# A helical face on a phage tail assembly protein, one substitution at a time

The surface this binder covers is built mostly from target helices, with a few loop residues at its edges. It mixes greasy patches with charged and polar groups, so a side chain here may need to fill space, pair a charge, or do both. The target is a phage tail assembly protein from *Sphingomonas*, and the sequence shown may be only one domain of it.

Target sequence: MSVKADQVENLDEELVIVFKKPIDGPGGPYSQITIREPTADEIELWDKLSGVEADKKAISVVAGIPPAVAGKIPARDFYRAARRIGAFLS

The binder is an 87-residue minibinder.

Starting binder sequence: SEALEKGLEALRDFVENVREAKEEIRELKRNGKSVKKWRKFELKRIEGYYDGFRNFFKEAIENGEAPEEVKDLLEELEDLREEIKAI

The two are predicted to dock like this:
Amino acid sequence: MSVKADQVENLDEELVIVFKKPIDGPGGPYSQITIREPTADEIELWDKLSGVEADKKAISVVAGIPPAVAGKIPARDFYRAARRIGAFLS
Amino acid sequence: SEALEKGLEALRDFVENVREAKEEIRELKRNGKSVKKWRKFELKRIEGYYDGFRNFFKEAIENGEAPEEVKDLLEELEDLREEIKAI
Repeated sequence: MSVKADQVENLDEELVIVFKKPIDGPGGPYSQITIREPTADEIELWDKLSGVEADKKAISVVAGIPPAVAGKIPARDFYRAARRIGAFLS
Repeated sequence: SEALEKGLEALRDFVENVREAKEEIRELKRNGKSVKKWRKFELKRIEGYYDGFRNFFKEAIENGEAPEEVKDLLEELEDLREEIKAI
């Protein structure tokens, strides 16, 4: 309702990404994901990977979705999700 | 080709994402927040994606088939990496 207040990026809050089209995959379809703060144990799962593989793993773990679904996320949404995960490390 | 066009679109989107991350990191630091872990994470992301994009476009650049924008964007990505490192 208060759209301006919700549009001010609070990097401490979870990010909900709503897809333009649902993504098919195991347990799906997936119409949205929620990017929450990772735990230290979770960070260890991807901290030695790099690039797309690191981001795909991180998103899969944090959003609770299969890697195959994470790999189908459109690039803009994919990069935005990865960026928020990085922001939680602040 | 269609693959080159889609690759260029992804590169544009990634560079824009890095521009936005840079500004967010600067803002957090200006507000007294620690950015050390996020900056390290982002620098690692940039390095991995840079290598991936460079490899994806390598043959096209060598053959003169890559759009000129590709080289400009890769150069900007290097500049952004240095800017983020200096925050």

On the target, R76, Y79 and R83 lie along one helix, which runs on to G86, A87 and L89 and ends at S90 in a loop. L11 and D12 sit in another loop, while D47, G51, V52 and D55 form a separate patch. The binder lays two helices across this surface. Helix 1 carries D13, F14, N17, E20, E24 and L28; helix 2 carries W38, F41, K44, R45 and Y49; a loop joins them.

The structures and the outcomes below are all computed, and no experiment has checked any of them.

Each step alters the template, meaning the best design so far. A substitution is carried forward only if its variant is predicted to beat that template.

## E24->F

Identify the impact of E24->F on the binding strength of this binder.

Binding strength is predicted to decrease, by a large margin. In the template, E24 on helix 1 of the binder forms a salt bridge with the target's R83 and lies against L11, although acidic E9 is also close by. The model does not place the phenylalanine variant reliably, so no new contacts can be read. A likely reason for the loss is that phenylalanine has no charge to pair with R83. The template stays as it was.

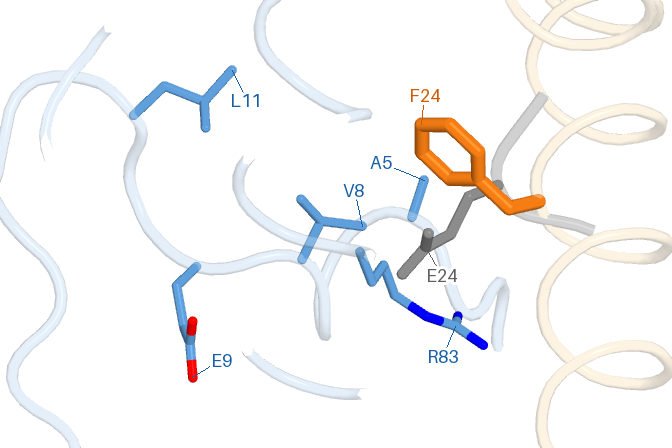
E24->F, with target residues A5, V8, E9, L11 and R83; the old side chain is gray, the new one orange and the target's residues blue. The close-ups each come from a single predicted structure, whose polar contacts are dashed; the description keeps to bonds found in a majority of the models.

## E20->V with V35->S

Assess whether the variant carrying E20->V and V35->S is likely to gain or lose affinity for the target.

It is likely to lose affinity, with a large predicted drop. E20, on helix 1, both touches R83 of the target and forms a salt bridge with it. V20 keeps the touch but not the salt bridge, as an uncharged side chain must. V35, in the binder's loop, has only a marginal contact with S90, and S35 has no lasting one. E24 picks up a contact with V8, which does not make up the difference. The lost charge pair may matter most, but the two substitutions came together and their shares can't be separated. The template is unchanged.

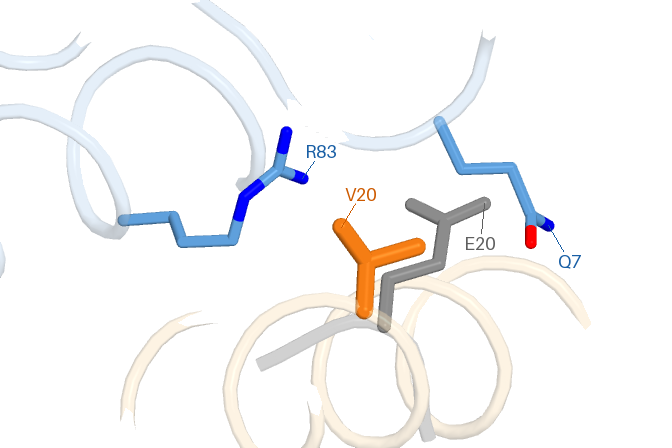
E20->V, with target residues Q7 and R83.

## L28->T

Should I expect L28->T to boost binding?

No, a decline is expected, plain rather than large. L28 sits near the end of helix 1 and rests against the target's L11, one greasy side chain on another. T28 makes only slight contact with L11 and S90. Threonine is smaller and more polar, which probably weakens this greasy contact. The template keeps its leucine.

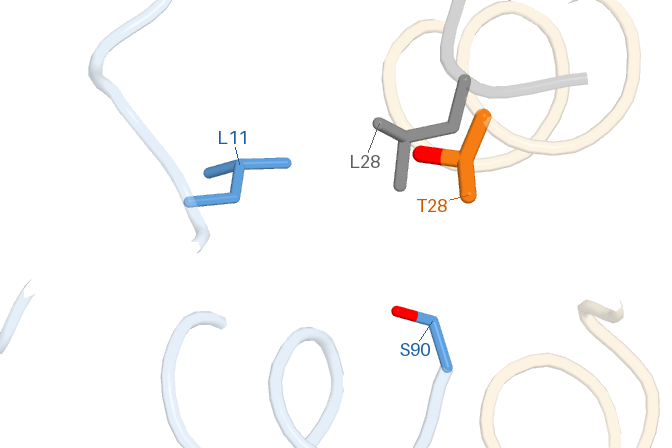
L28->T, with target residues L11 and S90.

## S34->T with W38->S

What's the likely effect of making S34->T and W38->S together?

Likely a loss in binding, and a large one. W38, on helix 2, covers L11, G86 and A87 of the target, while S34, in the loop, has only a glancing contact with S90. The model gives no trustworthy placement for the variant, so the new contacts are unknown. Swapping a broad aromatic ring for a tiny serine plausibly leaves that patch uncovered, though this pair doesn't isolate the effect. Neither substitution is kept.

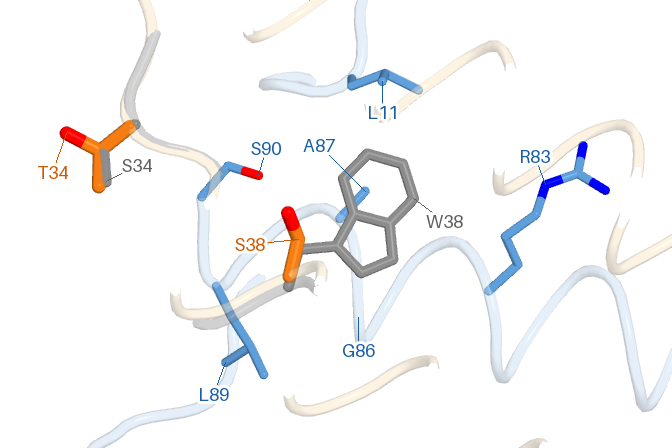
W38->S and S34->T, laid onto the earlier design's pose, with target residues L11, R83, G86, A87, L89 and S90.

## E24->W with Y49->S

Identify the impact of E24->W plus Y49->S on the binding strength of this binder.

Binding strength is predicted to fall sharply. Two sites change at once. E24 gives up its salt bridge partner role with R83; Y49, on helix 2, had been touching G51, V52, D55 and Y79 of the target and hydrogen bonding to D55. The variant's pose is too uncertain to show what replaces these contacts. Tryptophan is uncharged and serine is small, so both sites may suffer, but the result belongs to the pair. The template remains in place.

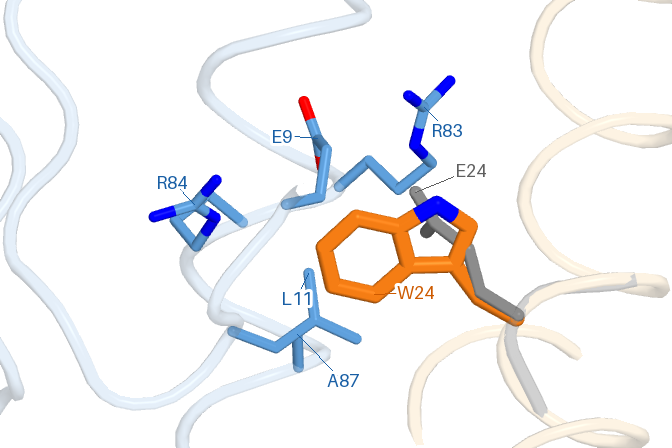
E24->W, laid onto the earlier design's pose, with target residues E9, L11, R83, R84 and A87.

## K33->R

Assess whether the K33->R variant is likely to gain or lose affinity for the target.

It is likely to gain affinity. Position 33 lies in the loop between the binder's helices. K33 only grazes the target's D12, whereas R33 is modelled in a salt bridge with it. Both side chains are positive, so the gain probably comes from how well the charge is engaged, not from its sign. R33 is carried forward in the new template.

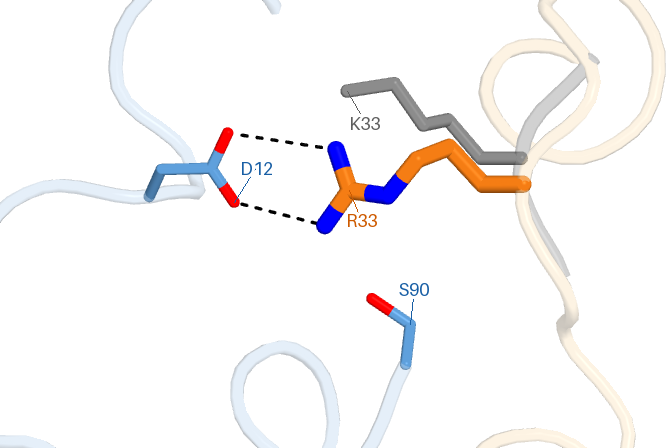
K33->R, with target residues D12 and S90.

## Y49->T

Should I expect Y49->T to boost binding?

No, expect a decline, and a large one by prediction. Y49 spans G51, V52, D55 and Y79 of the target and hydrogen bonds to D55. T49 reaches only G51 and V52, and weakly. Other contacts vanish too: the hydrogen bond from the backbone of A10 to Y79, L28 against L11, and the salt bridge between R45 and D55. Threonine lacks the aromatic ring and is probably too small to fill this site. The template keeps Y49.

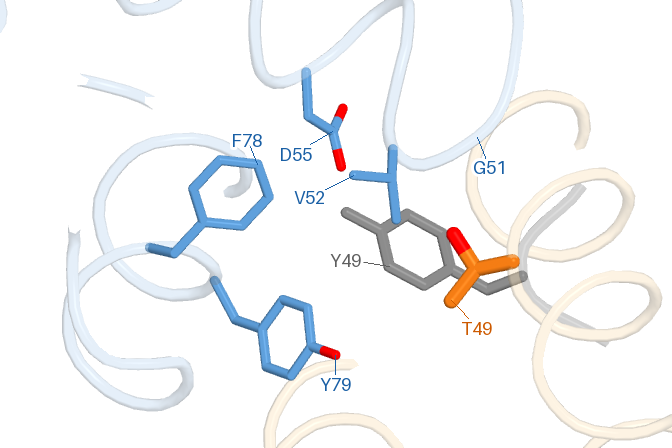
Y49->T, with target residues G51, V52, D55, F78 and Y79.

## D13->W with F14->V

What's the likely effect of D13->W combined with F14->V?

Likely a loss in binding, predicted to be large. Both residues are on helix 1. D13 forms a salt bridge with the target's R76 and touches Y79; W13 gains surface contact, lying on A75, R76 and Y79, but gives up the charge pair. V14 still meets Y79, as F14 did, with a smaller, non-aromatic side chain. The A10 backbone bond to Y79 and the K44 bond to the backbone of L49 also go. Losing the negative charge beside R76 may be costly, but the two changes can't be told apart. Both are dropped.

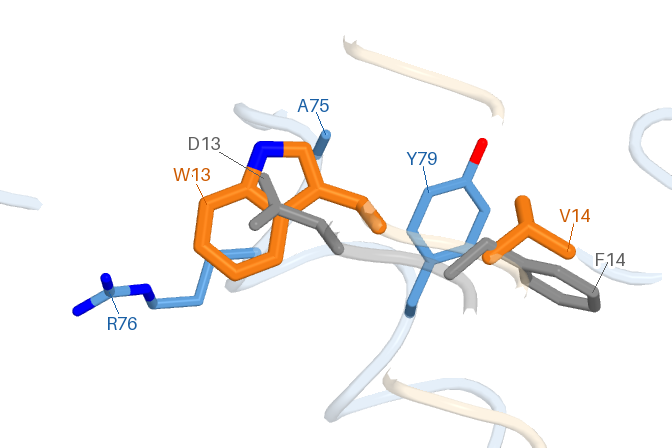
D13->W and F14->V, with target residues A75, R76 and Y79.

## K44->E

Identify the impact of K44->E on the binding strength of this binder.

Binding strength is predicted to decrease, by a plain margin. K44, on helix 2, uses its side chain to hydrogen bond to the backbone of the target's D47 and L49. E44 keeps no lasting contact. A new hydrogen bond from the backbone of N17 to R83 doesn't rescue the variant. The reversed charge is a likely problem, since it puts an acidic side chain near acidic D47. Lysine stays in the template.

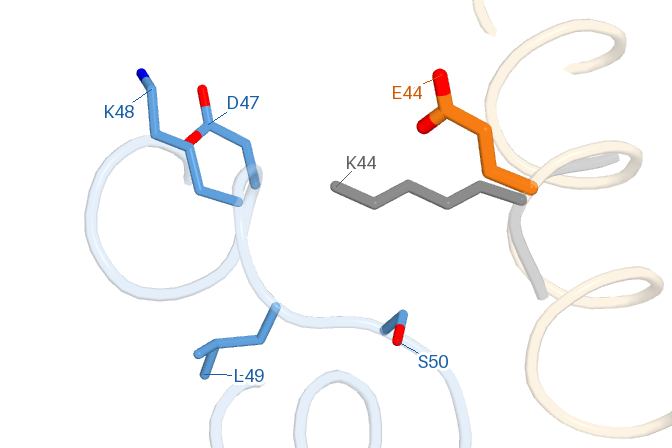
K44->E, with target residues D47, K48, L49 and S50.

## E20->Y

Assess whether the E20->Y variant is likely to gain or lose affinity for the target.

Likely neither; affinity is predicted to hold about level. In the current template, E20 forms salt bridges with K4 and R83 of the target. Y20 gives those up, but lies against V3 and R83 and hydrogen bonds to Q7, while nearby E16 gains a salt bridge with R76. A large side chain with a polar group may therefore trade one set of contacts for another of similar worth. With no predicted gain, the template keeps E20.

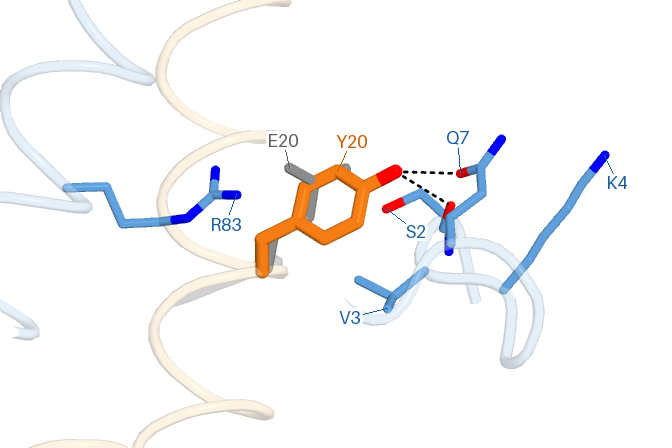
E20->Y, with target residues S2, V3, K4, Q7 and R83.

## R33->K with W38->S

Should I expect R33->K together with W38->S to boost binding?

No, a large decline is expected. This step returns position 33 to its starting lysine, putting the salt bridge with D12 at risk, and removes the tryptophan that covers L11, G86, A87 and S90. The variant has no dependable pose, so its actual contacts are unknown. Serine's small size again offers a plausible reason at position 38, but here too it arrives with a partner. R33 and W38 both stay.

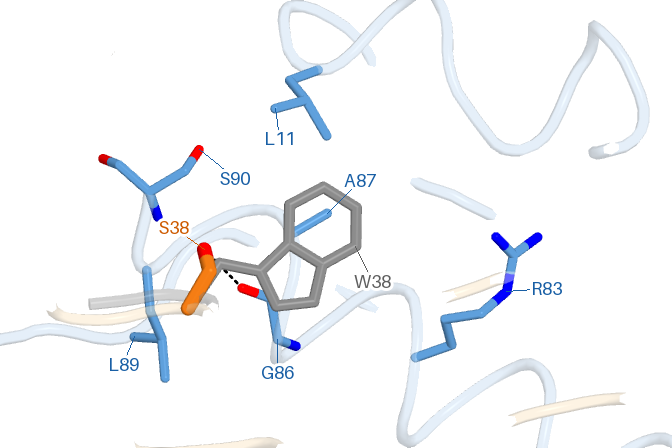
W38->S, with target residues L11, R83, G86, A87, L89 and S90.

## E24->T

What's the likely effect of E24->T?

Likely a loss in binding, again predicted to be large. E24 touches L11 and R83 of the target and holds a salt bridge with R83. The model can't settle the threonine variant, so its contacts stay unread. Threonine is polar but uncharged, and like the other replacements tried here it cannot form that salt bridge. The template keeps its glutamate.

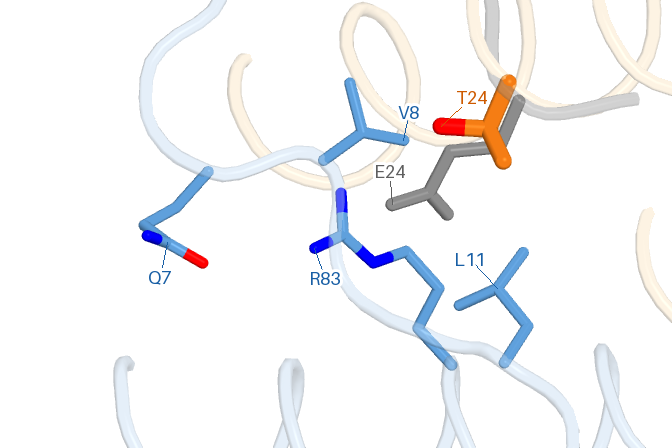
E24->T, with target residues Q7, V8, L11 and R83.

## Y49->W

Identify the impact of Y49->W on the binding strength of this binder.

Binding strength is predicted to decrease, by a large margin. Tryptophan keeps an aromatic ring at the site where Y49 meets G51, V52, D55 and Y79, yet no reliable pose emerges. Its greater bulk may not suit the space, but the contacts can't confirm that. Y49 remains in the template.

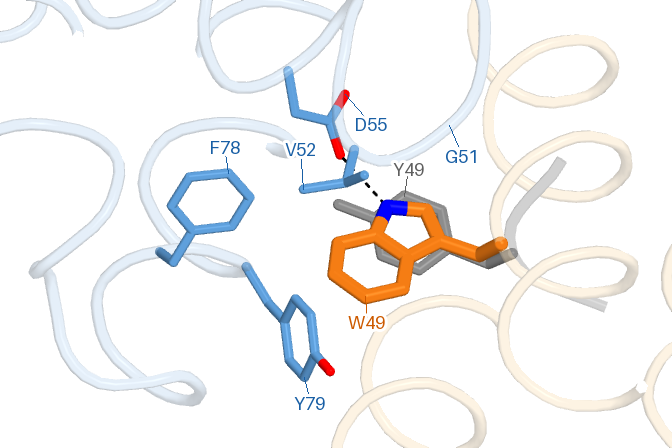
Y49->W, with target residues G51, V52, D55, F78 and Y79.

## K44->Q with R45->M

Assess whether the variant with K44->Q and R45->M is likely to gain or lose affinity for the target.

It is likely to lose affinity, with a large predicted drop. These neighbors on helix 2 do different jobs: K44 hydrogen bonds to the backbone of D47 and L49, and R45 forms a salt bridge with D55. The variant's placement is uncertain. Two positive charges disappear from beside an acidic patch of the target, which probably hurts, though the share of each is unknown. Neither substitution is kept.

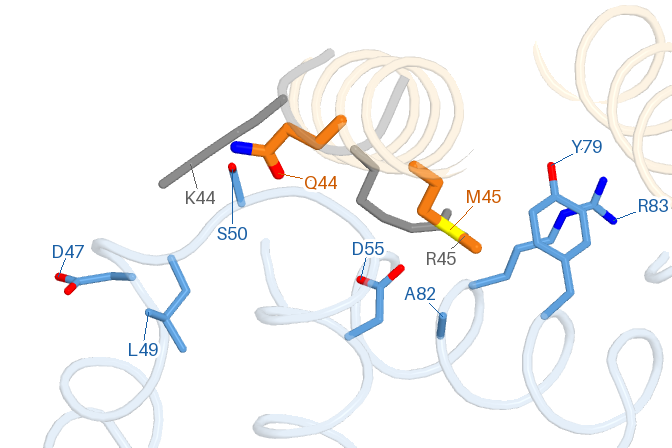
R45->M and K44->Q, with target residues D47, L49, S50, D55, Y79, A82 and R83.

## W38->H

Should I expect W38->H to boost binding?

Yes, a boost is predicted. H38 lets go of L11 but still covers G86, A87 and S90, and adds a hydrogen bond to S90. Around it, L28 now reaches A87 and S90, and F41 reaches I85, while K37 loses L89. Histidine is a smaller, more polar ring, which may suit a site that has both small greasy residues and a serine. H38 joins the template.

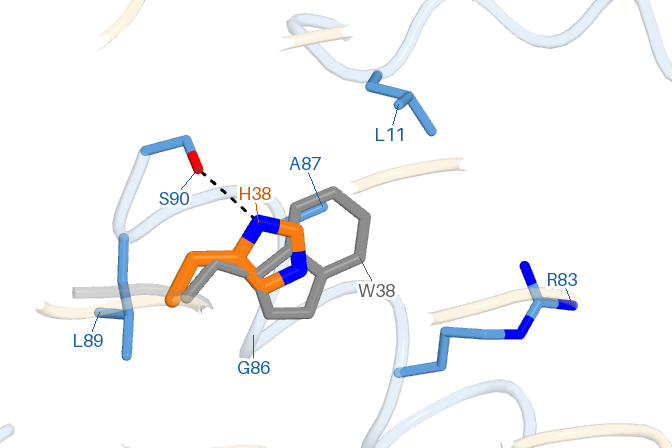
W38->H, with target residues L11, R83, G86, A87, L89 and S90.

## F41->Y with Y49->H

What's the likely effect of F41->Y and Y49->H together?

Likely a gain in binding. On helix 2, Y41 keeps F41's contacts with I85, G86 and L89, adds A82, and hydrogen bonds to that residue's backbone. H49 keeps G51, V52, Y79 and the hydrogen bond to D55. The backbone of S34 gains a hydrogen bond to S90, while R45 loses its salt bridge with D55. Tyrosine's added hydroxyl is a plausible source of the gain, but the pair was not split. Both substitutions enter the template.

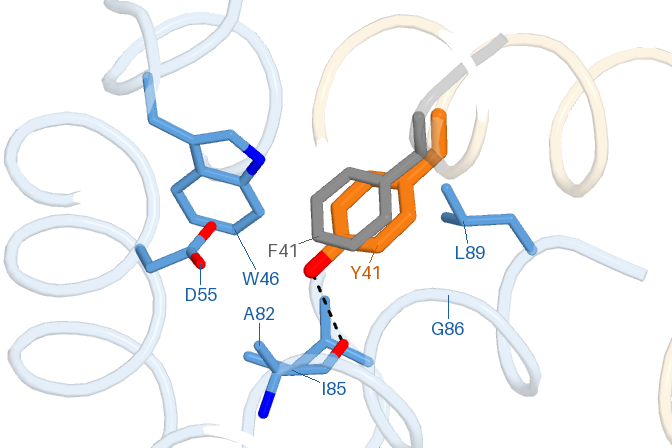
F41->Y, with target residues W46, D55, A82, I85, G86 and L89.

## D13->Q with H49->R

Identify the impact of D13->Q plus H49->R on the binding strength of this binder.

Binding strength is predicted to drop by a large margin. Q13 swaps the salt bridge with R76 for a side-chain hydrogen bond to that residue's backbone, and still touches Y79. R49 gains a salt bridge with D55 but keeps only V52 of its packing contacts, losing G51 and Y79. Y41 also loses A82. Arginine's charge may not repay the lost aromatic contact, though the change at 13 could contribute as well. The template stands.

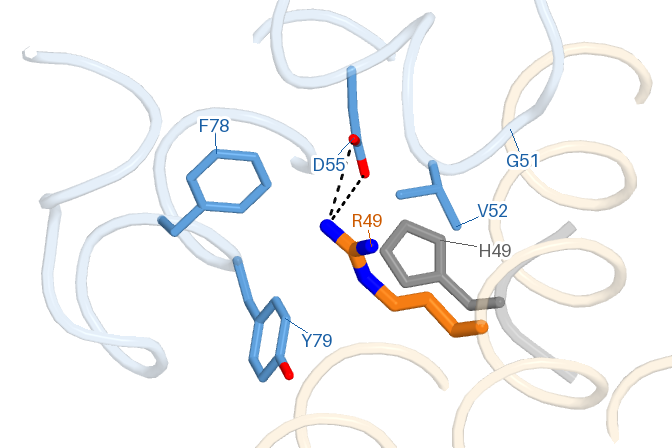
H49->R, with target residues G51, V52, D55, F78 and Y79.

## The best design and what this target wants

The best design overall is the starting binder with K33->R, W38->H, F41->Y and Y49->H. It is predicted to bind far better than the start.

Final binder sequence: SEALEKGLEALRDFVENVREAKEEIRELKRNGRSVKKHRKYELKRIEGHYDGFRNFFKEAIENGEAPEEVKDLLEELEDLREEIKAI

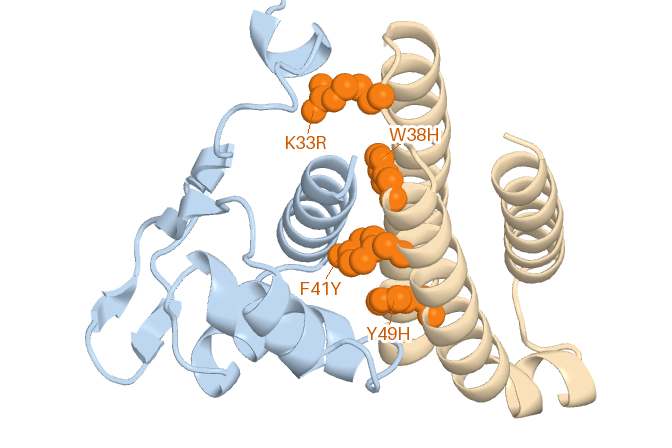
The whole final complex, with the target pale blue, the binder pale orange, and the side chains that differ from the start shown as orange spheres.

The predictions favor a binder that answers the target's charges. Position 24 is the clearest case: glutamate faces R83, and the uncharged phenylalanine and threonine each lose heavily on their own. Position 20 is more forgiving, since tyrosine holds level there; valine loses, but only in company. Aspartate at 13 pairs with R76, and both replacements lose, each alongside another change. On the other side, lysine at 44 suits the backbone of D47 and L49, and a negative charge there is best avoided. Arginine at 33 is favored for D12. R45 is less certain: its salt bridge with D55 is gone from the best design, and its only replacement was tested with a partner.

The greasy and aromatic positions want the right size as well as the right character. Position 28 favors leucine over threonine. Position 38 favors histidine over tryptophan, and serine loses in both pairs that contain it. Position 49 favors a mid-sized ring that can hydrogen bond to D55: threonine and tryptophan both lose alone, and arginine loses in a pair. Tyrosine at 41 and histidine at 49 look good together, but their separate worth is unknown.